Side-chain swaps in a minibinder against PqqD

The starting design was an 84-residue minibinder that laid a helix across the strands of its target, coenzyme PQQ synthesis protein D (PqqD) from Hahella, then ran an extended tail along a strand edge and over the target's helices. Binding was never measured, and every structure and outcome described here was computed.

Target sequence: MEAITRDDVVMHSDKQVSCSVDQGVVVMHVNAGEFYDLNHSASDVWRLLDSPTKVSTLCDRLREKYNVDSERCEKDVLNLLNRLQEKGVIEAQK

Starting binder: SNKKRKRLKKYTKEQEKELEEIRRETGEEIREKIEEAEKAGKELTEKEELKIRKKPLAKFIKKNEDNLPILDQENLPEEKPKNQ

This is the structural model for those sequences.
Amino acid sequence: MEAITRDDVVMHSDKQVSCSVDQGVVVMHVNAGEFYDLNHSASDVWRLLDSPTKVSTLCDRLREKYNVDSERCEKDVLNLLNRLQEKGVIEAQK
Amino acid sequence: SNKKRKRLKKYTKEQEKELEEIRRETGEEIREKIEEAEKAGKELTEKEELKIRKKPLAKFIKKNEDNLPILDQENLPEEKPKNQ
Repeated sequence: MEAITRDDVVMHSDKQVSCSVDQGVVVMHVNAGEFYDLNHSASDVWRLLDSPTKVSTLCDRLREKYNVDSERCEKDVLNLLNRLQEKGVIEAQK
Repeated sequence: SNKKRKRLKKYTKEQEKELEEIRRETGEEIREKIEEAEKAGKELTEKEELKIRKKPLAKFIKKNEDNLPILDQENLPEEKPKNQ
């Protein structure tokens, strides 16, 4: 599985279900039966993926809301996305 | 970091019973949909099965939101919002 890059389009996997909760989002992998807890800013990314979205667009949208520089935002978002892809709860298209 | 929700390493016995009941009920519904599809000369797709399974699981998550067996937390660093 190739690492996600800034030019990739990312979306939710069909094999997950998620729910907005008090502090963010909880994601469940339907087949593994495993739960993952997303903090407030990671949940913002998750909600943007309700539609297929380019990584660079995710970063632009986060920087509209949060005071973070471009390079740091991209690094942190890519790290998050790669971990979510590894868990099988998101997919990427080149 | 986001540590407010209680983390459990395992499902409680009540949660296991709820999940088993969800599996039983969705299994019955899926079986009925397979039978309907067969009468129409079709097959039920995986996407259709997942849709049936996901609805009660979403309700389970919401009902149990403070007491889920979180395996992992996924965080971005919390930054100050620009526009509140």

Binder Leu57, Phe60 and Ile61, in the second helix, joined Leu68 in the following loop to cover a hydrophobic patch that included target Val26, Met28 and Phe35. Binder residues 71 to 74 paired their backbone with target Phe35, Asp37 and Asn39. Each mutant was compared with the best design so far, called the template.

The first mutant combined K54G, L57I, I61V and E79R. Binder Lys54 had hydrogen-bonded to the backbone of target Asp14 and Gln16, Leu57 and Ile61 had covered the patch, and Glu79 had touched target Tyr66. Predicted affinity was far lower. The binder could not be placed reliably; glycine may have loosened the helix, but no single swap could be blamed.

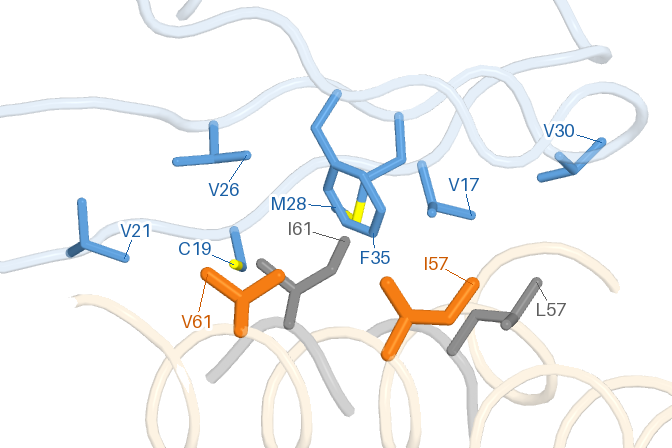
I61V and L57I near target Val26, Met28, Val30 and Phe35, with old side chains gray, new ones orange and target residues blue. Here and below, any dashes link polar atoms that lie close in one sampled model; only those that persist from model to model count as bonds in the text.

Next came R5H, P69Y, L71H and P81Y, all in loops. Binder Pro69 had rested on target Phe35 and Leu71 on target Glu34 and Tyr36, while the other two made little contact. The set was predicted to be neutral and was not kept. His71 preserved leucine's contacts, Tyr69 only grazed Phe35, and Tyr81 hydrogen-bonded to target Asp76, so gains and losses may have cancelled.

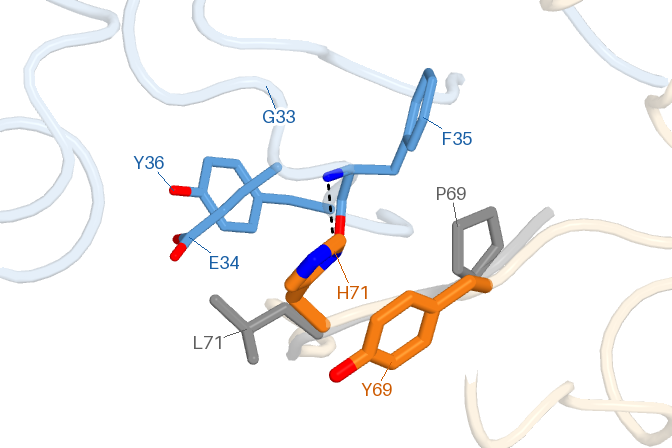
L71H and P69Y beside target Glu34, Phe35 and Tyr36.

Another mutant carried E46Y, I61L, L71F and D72H. Binder Glu46 had skimmed target Lys15, Ile61 had sat in the patch, Leu71 had lain along the strand edge, and Asp72 had formed a salt bridge with target Lys87. The modelled interface deteriorated sharply. Leu61 lost target Cys19, Val26 and Phe35, Phe71 lost target Tyr36, and the salt bridge disappeared, any of which could have contributed.

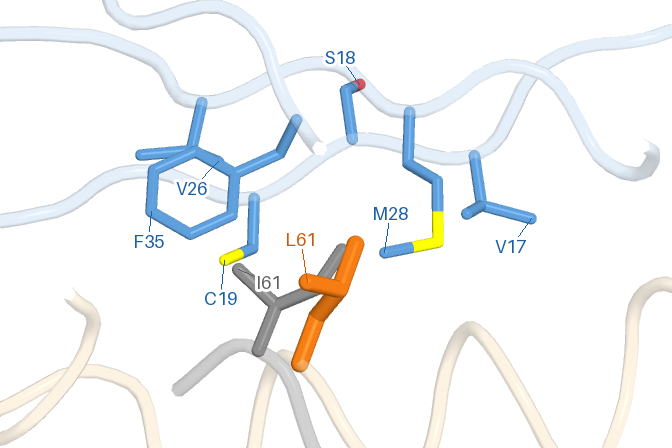
I61L among target Val17, Cys19, Val26, Met28 and Phe35.

L71S shortened the leucine that lay against target Glu34 and Tyr36. This swap was predicted to improve binding, and the mutant became the template. Serine kept those contacts and added a hydrogen bond to the backbone of target Phe35, as did the backbone of binder Asp72. A small hydroxyl side chain probably suited the exposed peptide groups of a strand edge.

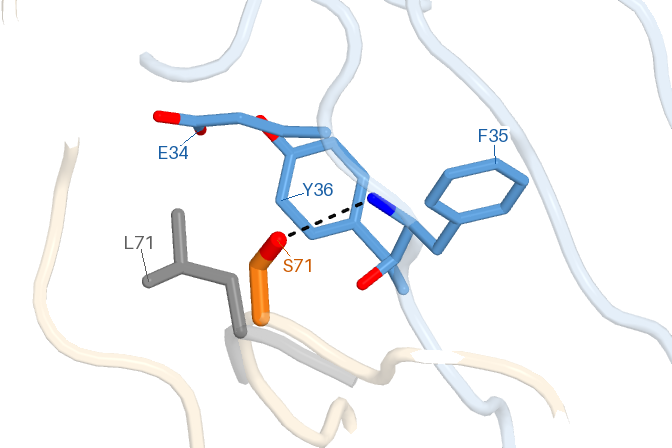
L71S alongside target Glu34, Phe35 and Tyr36.

I61R replaced the isoleucine touching target Cys19, Met28 and Phe35. It was predicted to be strongly deleterious. No dependable binding arrangement emerged, plausibly because a long, charged side chain is costly to bury among nonpolar residues.

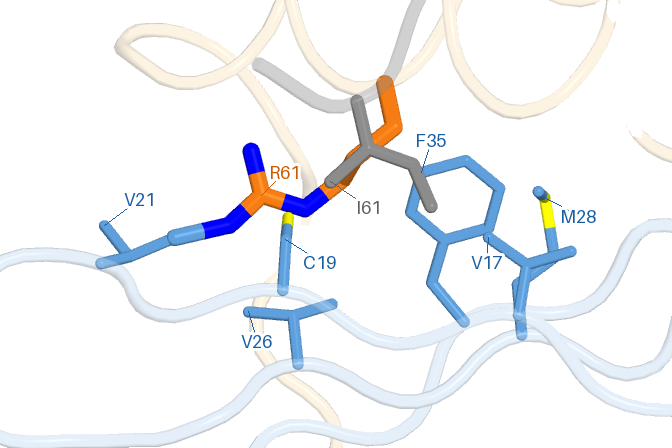
I61R with target Cys19, Val26, Met28 and Phe35.

In the tail, E79Y exchanged a glutamate that touched target Tyr66 and Val68 and paired with target Arg72. Predicted affinity was essentially unchanged, and the template stayed. Tyrosine added contact with target Ser41 and a hydrogen bond to target Asp76, perhaps just repaying the lost salt bridge.

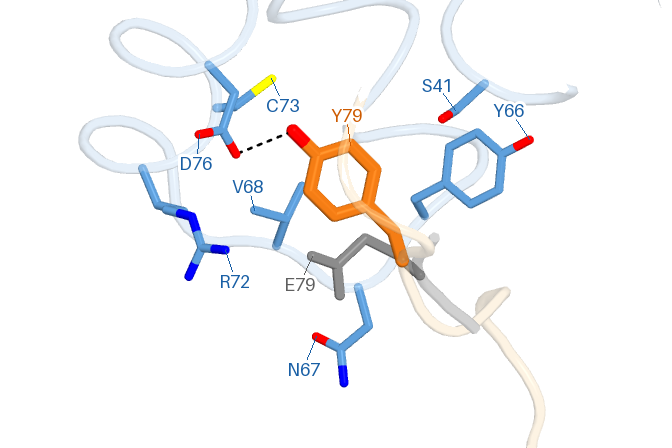
E79Y among target Ser41, Tyr66, Val68, Arg72 and Asp76.

K82F altered a lysine that lay along target residues 64 to 67 and hydrogen-bonded to the backbone of target Arg63. The swap was predicted to impair binding. Phenylalanine retained only a backbone bond to target Lys65, and binder Lys80 lost its bond to target Asn67. Lysine's flexible chain and terminal amine apparently helped secure the tail.

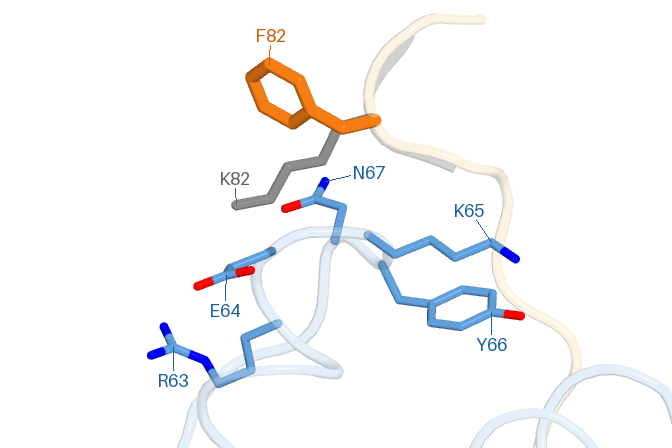
K82F near target Arg63, Lys65, Tyr66 and Asn67.

Near the binder's amino terminus, R7V removed an arginine that only brushed target residues 33 to 35. The effect was predicted to be neutral, and the swap was dropped. Valine made no lasting contact, suggesting that little depended on this position.

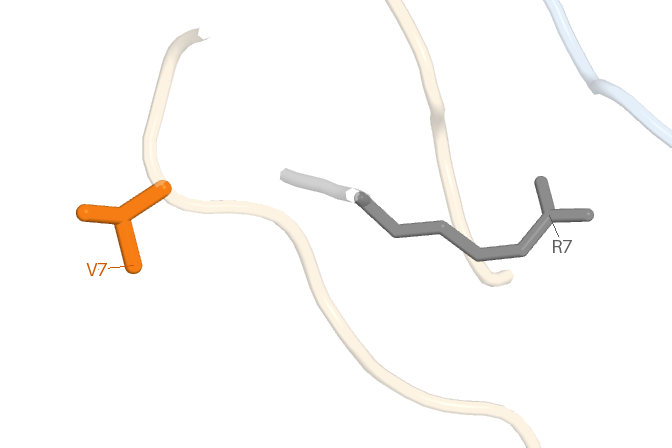
R7V, with the old binder overlaid on the new pose and no target residue close enough to draw.

A58L, S71Y, L76M and K82H were tried together. Binder Ala58 had been just within reach of target Val17, Ser71 had bonded to the strand edge, Leu76 had nestled against target Ala42 and Leu80, and Lys82 had held target Arg63. Predicted affinity was much lower. Leu58 met Val17, but Tyr71 lacked serine's extra bond, Met76 lost target Asn39 and Asp76, and His82 disengaged. The damage may have been spread over several sites.

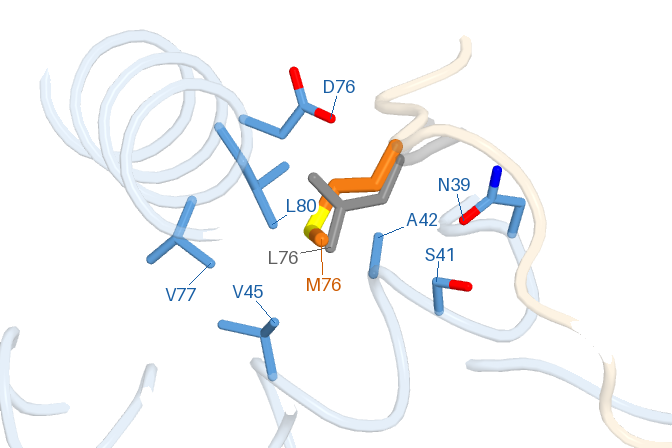
L76M with target Asn39, Ala42, Asp76 and Leu80.

L68M changed the loop leucine resting on target Val26 and Phe35. The modelled interface deteriorated markedly. Methionine kept Phe35 but lost Val26, and several contacts elsewhere disappeared, suggesting that leucine's branched shape mattered as well as its hydrophobicity.

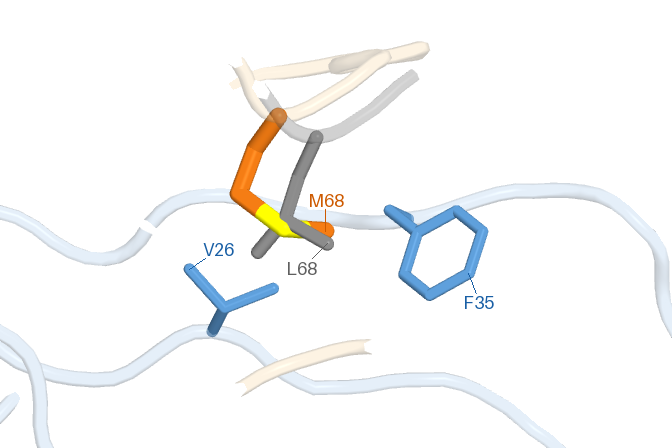
L68M beside target Val26 and Phe35.

L68G removed the same side chain from target Val26 and Phe35 altogether. This was predicted to impair binding severely. Glycine scarcely reached Phe35, and binder Tyr11 also lost that ring. An uncovered patch and a more flexible loop were likely causes.

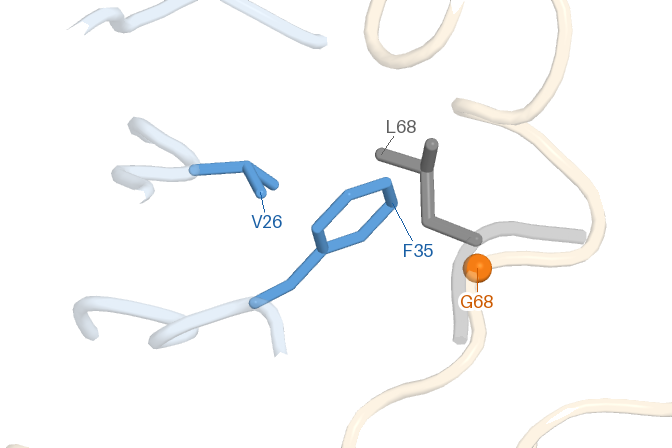
L68G beside target Val26 and Phe35.

L68A put a methyl group where leucine had spanned those two target residues. Predicted affinity was far lower, and the binder found no well-defined position. Since alanine lacks glycine's unusual flexibility, the loss of leucine's fit seemed the common explanation.

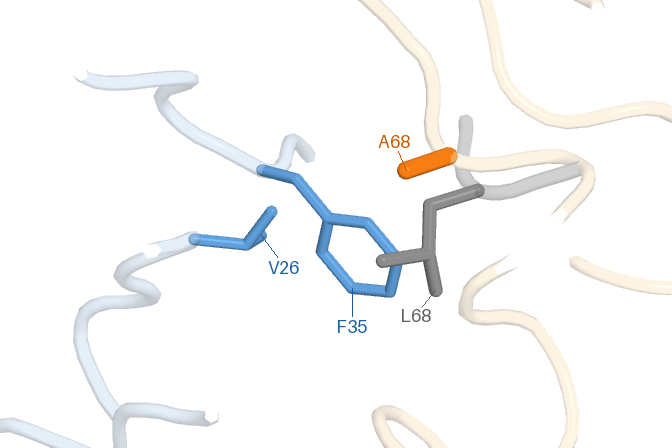
L68A with target Val26 and Phe35.

The next mutant joined R5E, N75Q, L76M and E79D. Binder Arg5 had grazed target Glu34, Asn75 had touched target Asn39, Leu76 had lain against target Ala42 and Leu80, and Glu79 had paired with target Arg72. The combination was predicted to be deleterious. Gln75 and Asp79 preserved their contacts, Met76 traded target Ser41 for Val45 and Val77, and binder Ser71 lost its extra hydrogen bond. These shifts did not single out a cause.

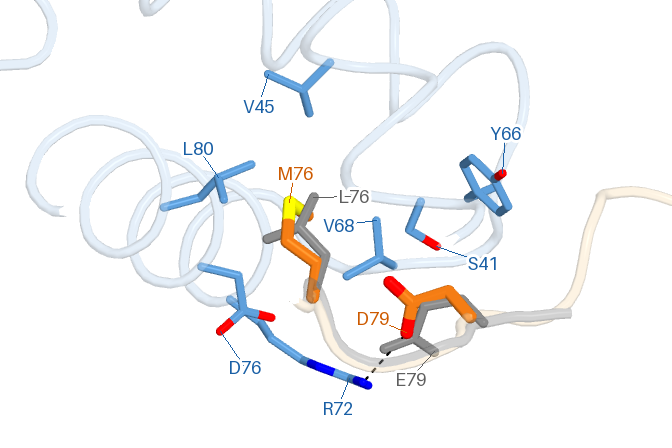
L76M and E79D among target Val45, Tyr66, Arg72 and Leu80.

S71I replaced the serine whose hydroxyl bonded to the backbone of target Phe35. The modelled interface deteriorated greatly. Isoleucine still touched target Glu34 and Tyr36, but both hydrogen bonds gained with serine vanished. Branching close to the backbone may also have crowded the strand pairing.

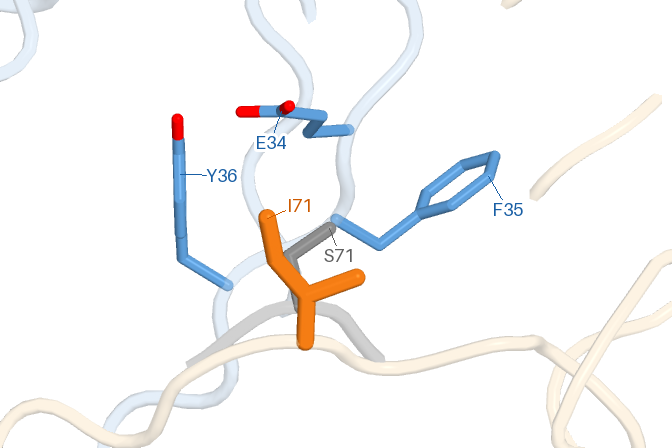
S71I alongside target Glu34, Phe35 and Tyr36.

N2Q, D72E, E74L and E79Y came as a group. Binder Asn2 had been free of the target, Asp72 had paired with target Lys87, Glu74 with target Arg83 and Lys87, and Glu79 with target Arg72. Predicted affinity was higher, and all four swaps joined Ser71 in the template. The longer Glu72 reached both Arg83 and Lys87, Leu74 lay against target Tyr36 and Arg83, and Tyr79 bonded to target Asp76, although Ser71 lost its extra bond. Because E79Y alone had been neutral, the new division of charged and nonpolar contacts between positions 72 and 74 was a plausible cause, but neither swap was isolated.

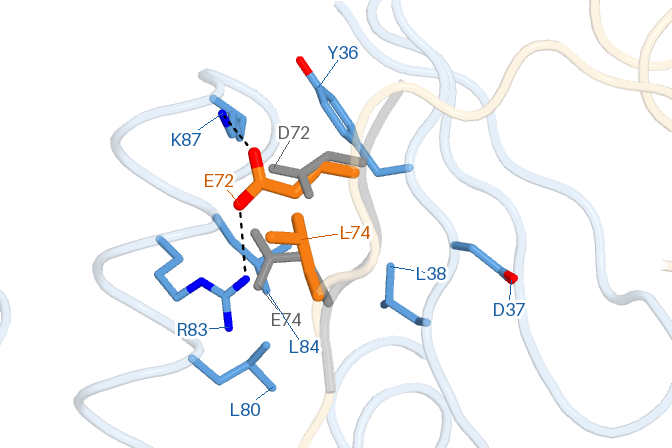
E74L and D72E near target Tyr36, Asp37, Arg83 and Lys87.

N75D put a charge in place of an asparagine that hydrogen-bonded to the backbone of target Asn39. Predicted affinity held steady, and the template was retained. Aspartate made the same contacts, presumably because either side chain can accept a hydrogen bond.

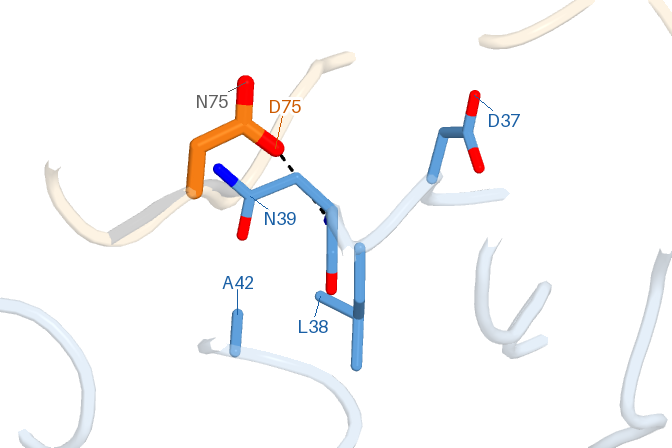
N75D beside target Asp37, Leu38, Asn39 and Ala42.

In the binder's first helix, R23Y replaced an arginine with no persistent target contact. The swap was predicted to be beneficial and was carried forward. Tyrosine hydrogen-bonded to the backbone of target Val30, while the second helix gained contacts with target Asp14, Lys15 and Val17. Binder Lys54 lost two hydrogen bonds and Ile61 left target Met28, so the new anchor may have reseated the helices.

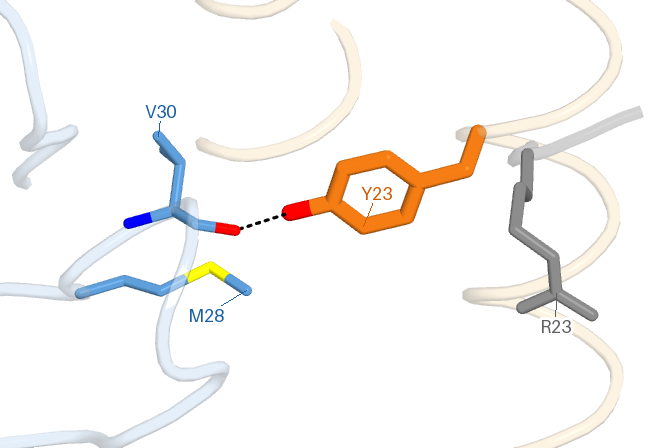
R23Y near target Met28 and Val30.

K4S shortened a loop lysine that had no regular partner on the target. The modelled interface was about as good as before, and the swap was not adopted. Serine likewise stayed unengaged, as might be expected outside the binding surface.

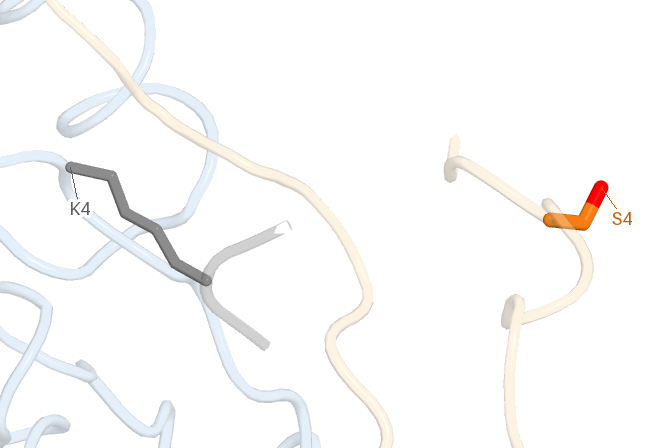
K4S, with the old binder overlaid on the new pose and no target residue close enough to draw.

The best design thus carried N2Q, R23Y, L71S, D72E, E74L and E79Y. Its interface was modelled with confidence, and its predicted affinity was far higher than that of the starting design.

Final binder: SQKKRKRLKKYTKEQEKELEEIYRETGEEIREKIEEAEKAGKELTEKEELKIRKKPLAKFIKKNEDNLPISEQLNLPEYKPKNQ

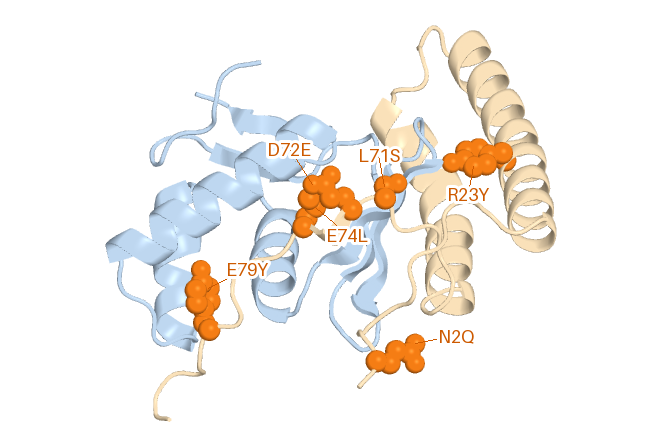
The final complex, with the target pale blue, the binder pale orange and side chains that differ from the start as orange spheres.

Overall, the predictions favored a closely fitted nonpolar cover for the patch around target Val26, Met28 and Phe35, supplied by binder Leu57, Phe60, Ile61 and Leu68. Along the target's strand edge they favored backbone pairing with a small serine at binder position 71. Binder Glu72, facing target Arg83 and Lys87, and nonpolar Leu74 were favored as part of a group. Binder Tyr23 offered a hydroxyl to the backbone of target Val30, while Leu76 and Lys82 held the tail against the target's helices.

The binder swaps to avoid, by these predictions, were arginine at 61, methionine or a small residue at 68, isoleucine at 71 and phenylalanine at 82. Positions 4, 7, 75 and 79 tolerated the single swaps tried, and added contacts did not by themselves guarantee higher predicted affinity.